# Shaping a Minibinder for a TerB C-Terminal Domain

How does a small helical protein grip a surface where acidic side chains lie among glycines and hydrophobic groups? Carboxylates need water or polar partners, while nonpolar patches need a close fit. Our target, a tellurite resistance TerB C-terminal domain-containing protein from Enterobacteriaceae, poses both demands. Every structure and binding outcome here is a model's prediction, with no assay behind it.

Target sequence: EEPDKRCIAPYSLSWEGGLDSAHSQLYRRLLEKEQWSRKEATELCSNWNLMLGGALEVINDWSYAVVDAPVLEDADDHIWVDLEIAKELEG

Starting binder, 90 residues: NEYYLDEEEFEELIEELIEEAEEILEYFEEKYPGLPEAIEFVRERTERFFERMIEDYDPDMPYMEQIARYNFAAYMNIMLFVLIREAARQ

Structure prediction before any mutation:
């Protein structure tokens, strides 16, 4: 017996896409360079009313779901974008 | 007041969210008993998500706003995608 997808689906925007609109737009902006200061990244997140910590987890777990690796790294007070993983995410 | 929680009160609220996430994992364990690795992956990533939320918590800001900005629903959507995808592979 299949689960009722409508009971689960309120949390789903698209199984094939994975990211909701806000995180998708943030991700596309983050791809513009390999390195963002934490302040810059936080300011970007505010454009979509997101907090950086949560956005990193959402985007990285989406990346894990698609290519089994994270695309962003939070280190040294900066957010680093792994362009090789980003290339894999594009297909 | 009712819009603000101190750090300890916020952690207690997060424990309730953890219980909700565990109920979802139990659903998948019952329906798809061959998913132990995917369940463990989701459990570990969910714990990290909540850990980060607690680390970022500002008790001087309304707690519901911070939960909303962290977008727990979008996070759970990704985790459900992982579970459903791995269940389909059985």

Each trial modifies the parent sequence, meaning the best design so far, and is compared with it. Residues belong to the binder unless marked as the target's.

## Trial 1: R69Q, N77T, I78R, I84M

Q: What do R69Q, N77T, I78R and I84M do to helix 3?

A: Predicted affinity decreases sharply, and no reliable complex emerges. In the parent, R69 hydrogen-bonds to target N49, while N77, I78 and I84 touch target Y11, W62 and W15, respectively. Burying arginine against tryptophan could be costly, but no substitution is tested alone.

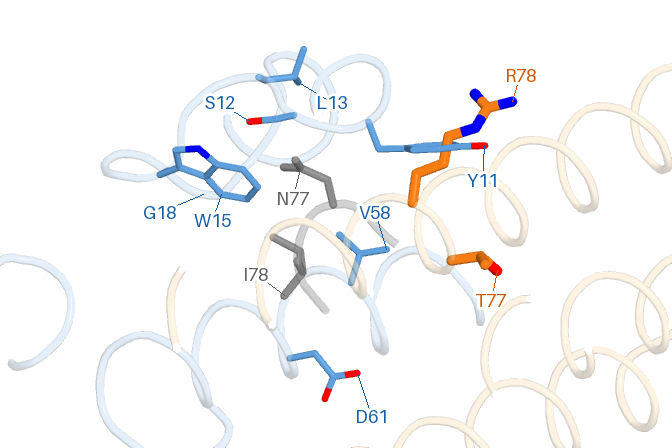
I78R and N77T overlaid on the parent's pose near target Y11, G18 and D61, with old side chains gray, new ones orange and target residues blue. These views use one predicted model apiece and draw its polar contacts as dashes; the text goes by what most predictions agree on, which may be fewer bonds.

## Trial 2: F81Y, I84N

Q: How do F81Y and I84N fare in the same helix?

A: The variant is expected to be a weaker binder. Both add polarity where the parent makes nonpolar contacts, F81 with target A65 and I84 with target W15. Its placement is too uncertain to reveal the cause.

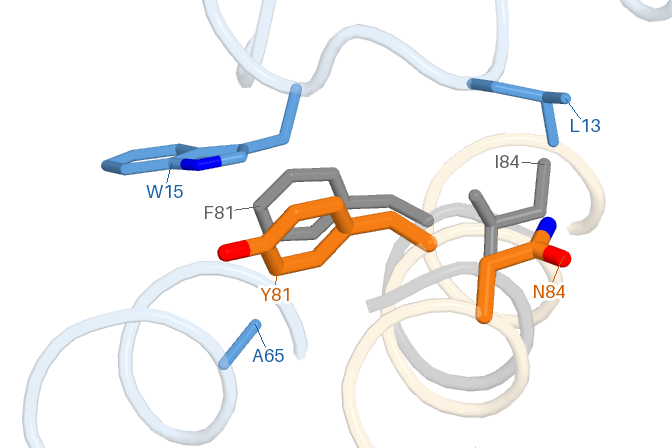
F81Y and I84N beside target W15 and A65.

## Trial 3: R45F, R52A

Q: What follows from R45F and R52A in helix 2?

A: The result is far inferior by the score, with no dependable pose. R45 forms salt bridges with target E57 and D61, and R52 with target D74. Neither replacement is charged, so lost ion pairing is a plausible cause.

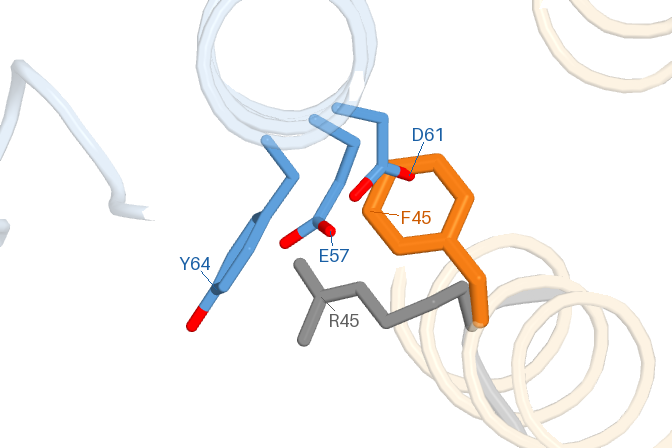
R45F overlaid on the parent's pose near target E57, D61 and Y64.

## Trial 4: Y32F, R45N, R48P, F49Y

Q: Suppose we combine Y32F, in a loop, with R45N, R48P and F49Y in helix 2?

A: Predicted affinity decreases steeply, leaving the docking unresolved. Y32 has no lasting target contact, but R45, R48 and F49 all meet target E57. Both arginines' charges disappear, and proline may also distort the helix.

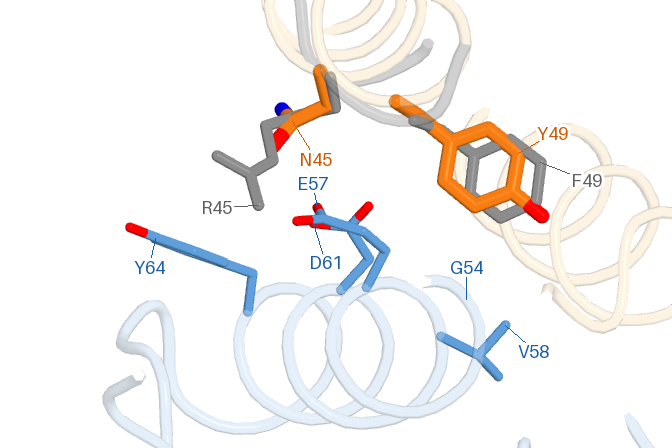
R45N and F49Y superimposed on the parent's pose by target G54, E57 and D61.

## Trial 5: R52L, N77L

Q: What about R52L in helix 2 with N77L in helix 3?

A: This is expected to be a much weaker binder. The parent's R52 lies against target G53 and pairs with target D74, while N77 touches target Y11. Leucine offers no polar group to either site, though without a credible pose the explanation stays open.

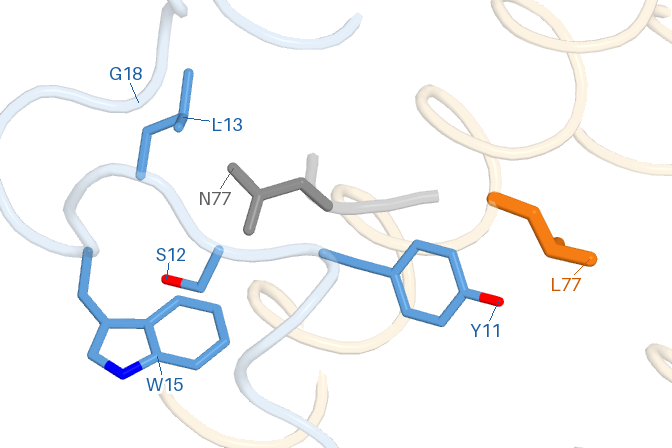
N77L overlaid on the parent's pose near target Y11, W15 and G18.

## Trial 6: F49L, L80T

Q: How does the binder respond to F49L in helix 2 and L80T in helix 3?

A: By the score it is greatly inferior, and its position is uncertain. F49 rests against target E57, and L80 against target Y11 and W15. Both side chains shrink, which may loosen the packing.

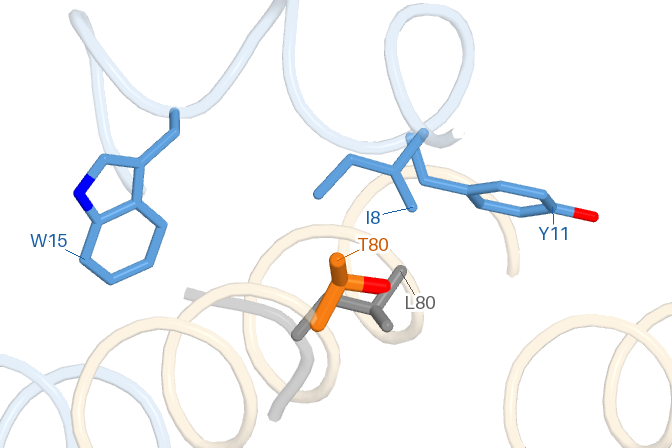
L80T beside target I8, Y11 and W15.

## Trial 7: R48D, D56N

Q: What happens with R48D and D56N, both in helix 2?

A: Predicted affinity decreases heavily, and the model cannot settle on a complex. D56 only grazes target M51 and G53, whereas R48 forms a salt bridge with target E57. Aspartate at 48 probably turns attraction into repulsion.

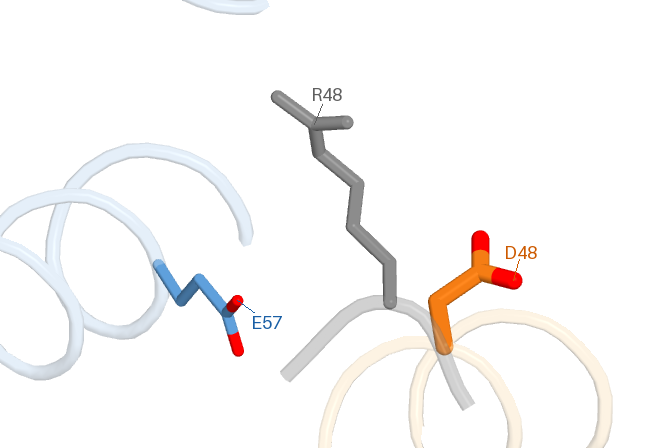
R48D beside target E57.

## Trial 8: Y27F, V82P

Q: Where do Y27F in helix 1 and V82P in helix 3 take us?

A: The pair is inferior by the score, with no trustworthy pose. Y27 touches target P3, and V82 touches target A65. Phenylalanine keeps the ring, but proline removes a backbone hydrogen-bond donor from a helix, making it the likelier cause.

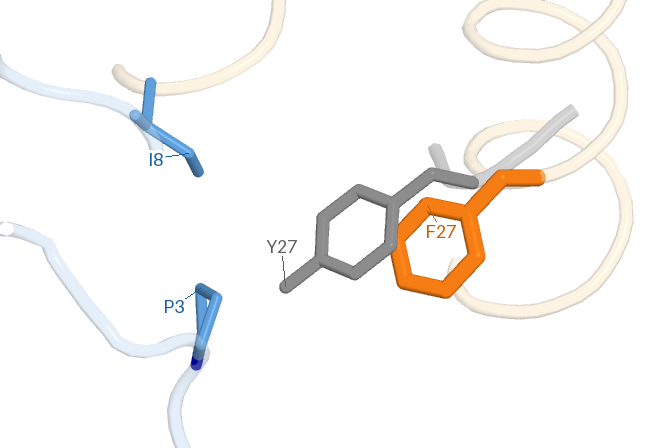
Y27F superimposed on the parent's pose near target P3 and I8.

## Trial 9: R45F, L80V, F81H, I84V

Q: What if R45F in helix 2 accompanies L80V, F81H and I84V in helix 3?

A: We expect a far weaker binder, and get no reliable placement. R45's salt bridges are again forfeited, while the side chains facing target Y11, W15 and A65 become smaller or more polar. These effects cannot be separated.

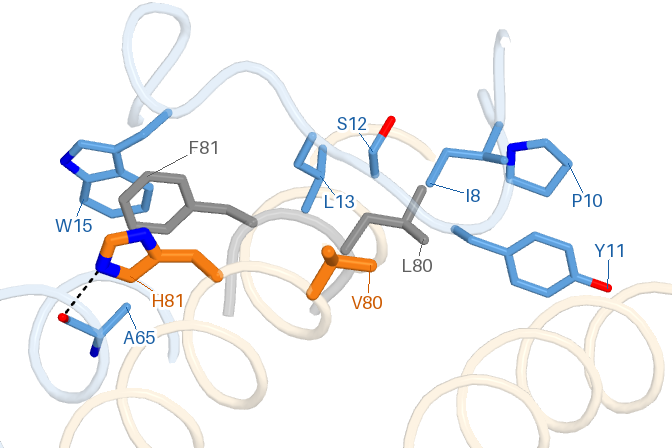
L80V and F81H near target Y11, W15 and A65.

## Trial 10: I78V, V82I

Q: What comes of I78V and V82I in helix 3?

A: Predicted affinity increases, and this becomes the parent sequence. V78 keeps target D61 and W62 but releases target G18, which now hydrogen-bonds through its backbone to N77 and touches F81. I82 retains target A65. Trimming one branched side chain and extending the other may seat the helix better, although R69 loses its hydrogen bond to target N49.

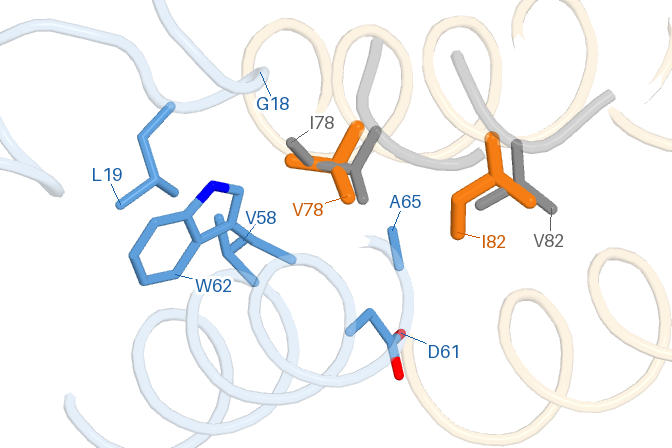
I78V and V82I among target G18, D61, W62 and A65.

## Trial 11: M79L, F81L

Q: How do M79L and F81L perform in that helix?

A: The design is superior by the score, and both are carried forward. L79 merely brushes target D61, where methionine made firmer contact. L81 keeps target A65 but gives up target G17 and G18. Y75 regains packing against target D61, while Y70 loses a hydrogen bond to the backbone of target G54. The contacts do not readily explain the gain.

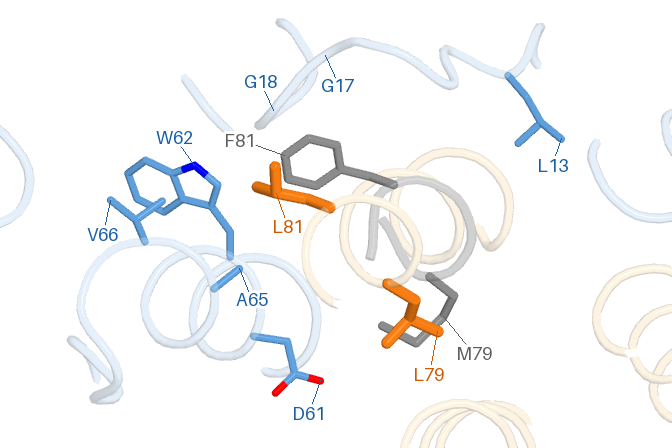
F81L and M79L near target G18, D61 and A65.

## Trial 12: R45K, N77Y

Q: What is the effect of R45K in helix 2 with N77Y in helix 3?

A: Predicted affinity decreases. Arginine bridges target E57 and D61, but lysine pairs only with the latter. N77 hydrogen-bonds to the backbone of target S14, W15 and G18, whereas tyrosine just leans on target G18. The pose shifts, and either polar loss could be responsible.

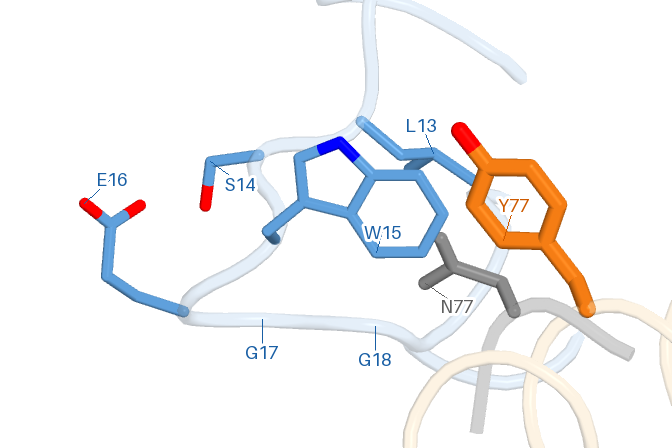
N77Y beside target S14, W15 and G18.

## Trial 13: F49I, L79W

Q: And F49I in helix 2 together with L79W in helix 3?

A: A much weaker binder is expected, without a dependable pose. F49 covers target G54 and E57, and isoleucine may fit a glycine-flat surface less well than a ring. Tryptophan could also crowd target D61, which L79 only skims.

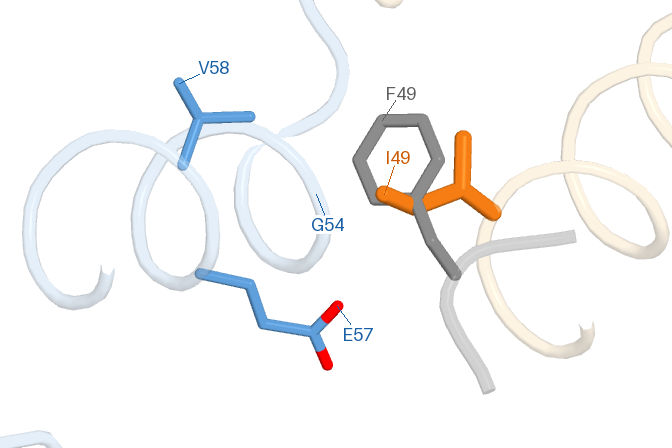
F49I near target G54, E57 and V58.

## Trial 14: R52H, A73E

Q: How does R52H in helix 2 combine with A73E in helix 3?

A: The variant is inferior by the score. H52 replaces arginine's salt bridge to target E57 with a hydrogen bond. Position 73 moves from target L13 to target Y11, and N77 loses its bond to target G18. A new carboxylate in these hydrophobic surroundings may contribute.

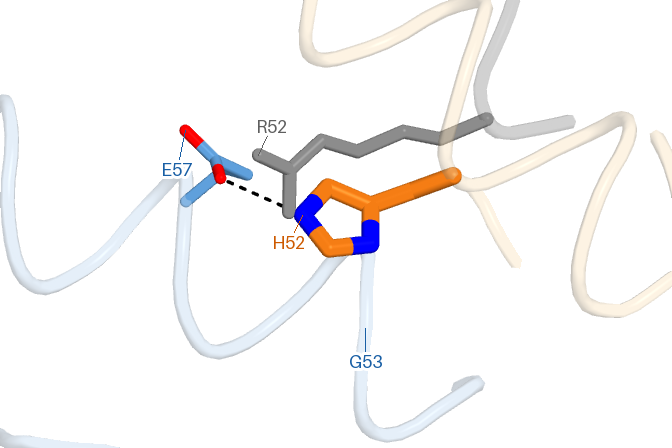
R52H beside target G53 and E57.

## Trial 15: A68Y, Y70V, A73V, R89F

Q: What do A68Y, Y70V, A73V and R89F bring to helix 3?

A: Predicted affinity decreases. V70 abandons tyrosine's contacts with target M51, G53 and G54, and F89 loses the salt bridge to target D68. Y68 only grazes target M51, and V73 trades target L13 for Y11. The binder shifts, and new contacts from M61 and I67 apparently fail to compensate.

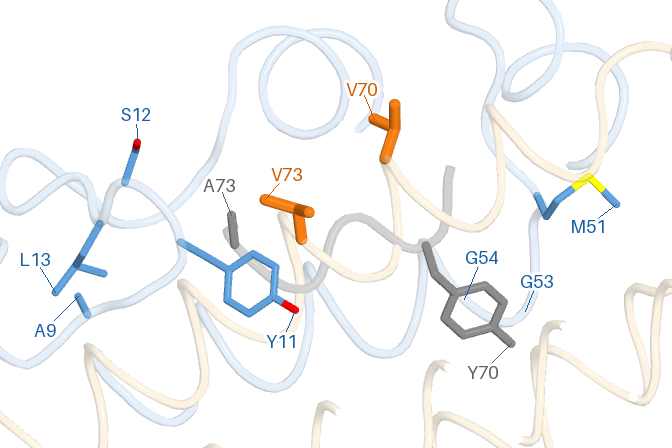
A73V and Y70V near target Y11, L13, M51 and G54.

## Trial 16: L17N, E23R, R45E, V78Y

Q: What results from L17N and E23R in helix 1, R45E in helix 2 and V78Y in helix 3?

A: The score rates it far inferior, and its docking is unclear. L17 and E23 make no sustained target contact. Glutamate at 45 would face target E57 and D61 with like charge, and tyrosine may overfill valine's space against target W62.

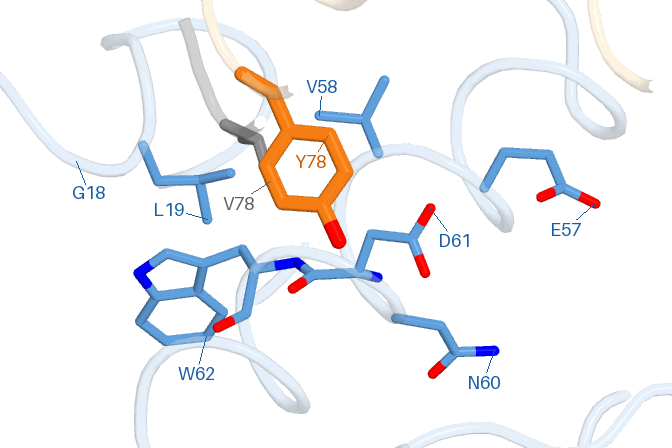
V78Y overlaid on the parent's pose near target V58, D61 and W62.

## Trial 17: R52N, Y75A, L80E, I84E

Q: What happens when R52N in helix 2 joins Y75A, L80E and I84E in helix 3?

A: This is expected to be a stronger binder, and it becomes the parent. N52 swaps the salt bridge to target E57 for a hydrogen bond and touches target G53. A75 sheds tyrosine's hydrogen bond to target D61 and scarcely reaches target V58. E80 and E84 let go of target W15.

Meanwhile the pose shifts: D56 hydrogen-bonds to the backbone of target G53, V78 meets target V58, and N77 releases target G18. Removing the bulky tyrosine may permit this reseating, but credit belongs to the whole set.

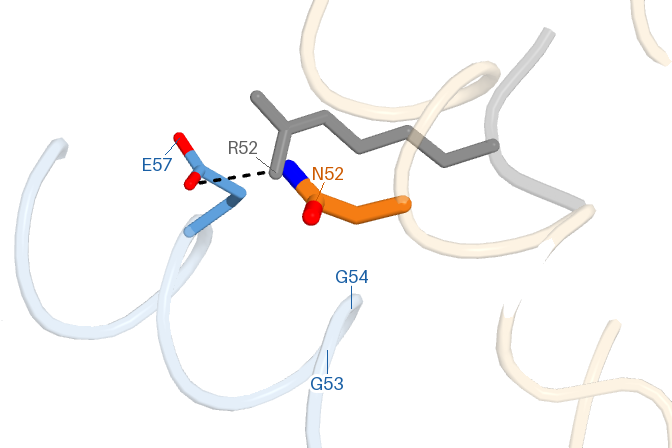
R52N beside target G53, G54 and E57.

## Trial 18: M64R, Q66M

Q: How do M64R and Q66M affect helix 3?

A: Predicted affinity decreases. M64 lies against target M51, a contact arginine does not keep, while neither residue at 66 steadily engages the target. The lost methionine packing is the likely cost.

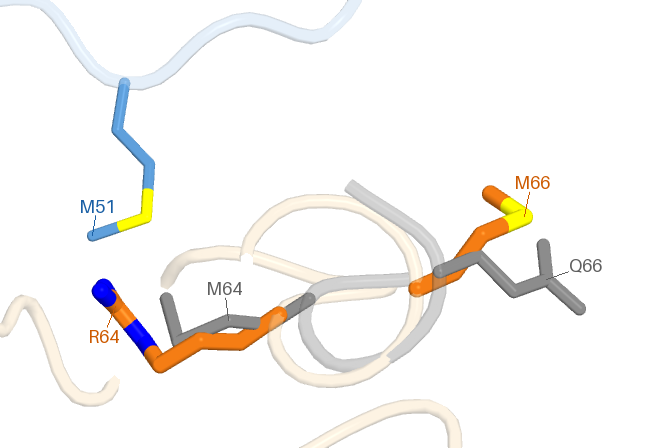
M64R and Q66M near target M51.

## What the target wants

The best design comes from trial 17 and carries R52N, Y75A, I78V, M79L, L80E, F81L, V82I and I84E. It is expected to be a far stronger binder than the start, and its interface is predicted with confidence.

Final sequence: NEYYLDEEEFEELIEELIEEAEEILEYFEEKYPGLPEAIEFVRERTERFFENMIEDYDPDMPYMEQIARYNFAAAMNVLELILEREAARQ

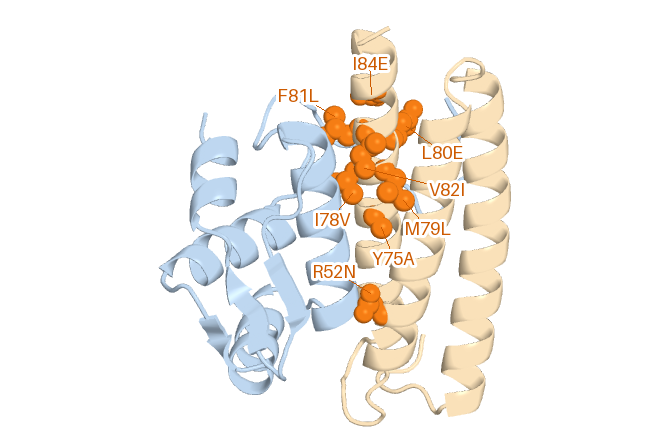
The final complex, target pale blue and binder pale orange, with side chains that differ from the start as orange spheres.

The predictions favor arginines at 45 and 48 facing the target's acidic E57 and D61, with R85 and R89 pairing with target D68. Beside target G53 and G54, they favor F49's flat ring and the short polar N52 and D56.

Nonpolar contacts complete the modelled interface. F10, M61, M64 and I67 gather around target M51, F41 meets target Y64, and Y70 touches target L50 while hydrogen-bonding to target D20. Modest aliphatic side chains at 74, 78, 79 and 82 follow the target helix from V58 to A65. Contact with target W15 appears dispensable in the final pose.

Since substitutions always come in groups, the cautions are inferences. The predictions favor avoiding acids at 45 and 48, large side chains at 78 and 79, and proline within the binding helices.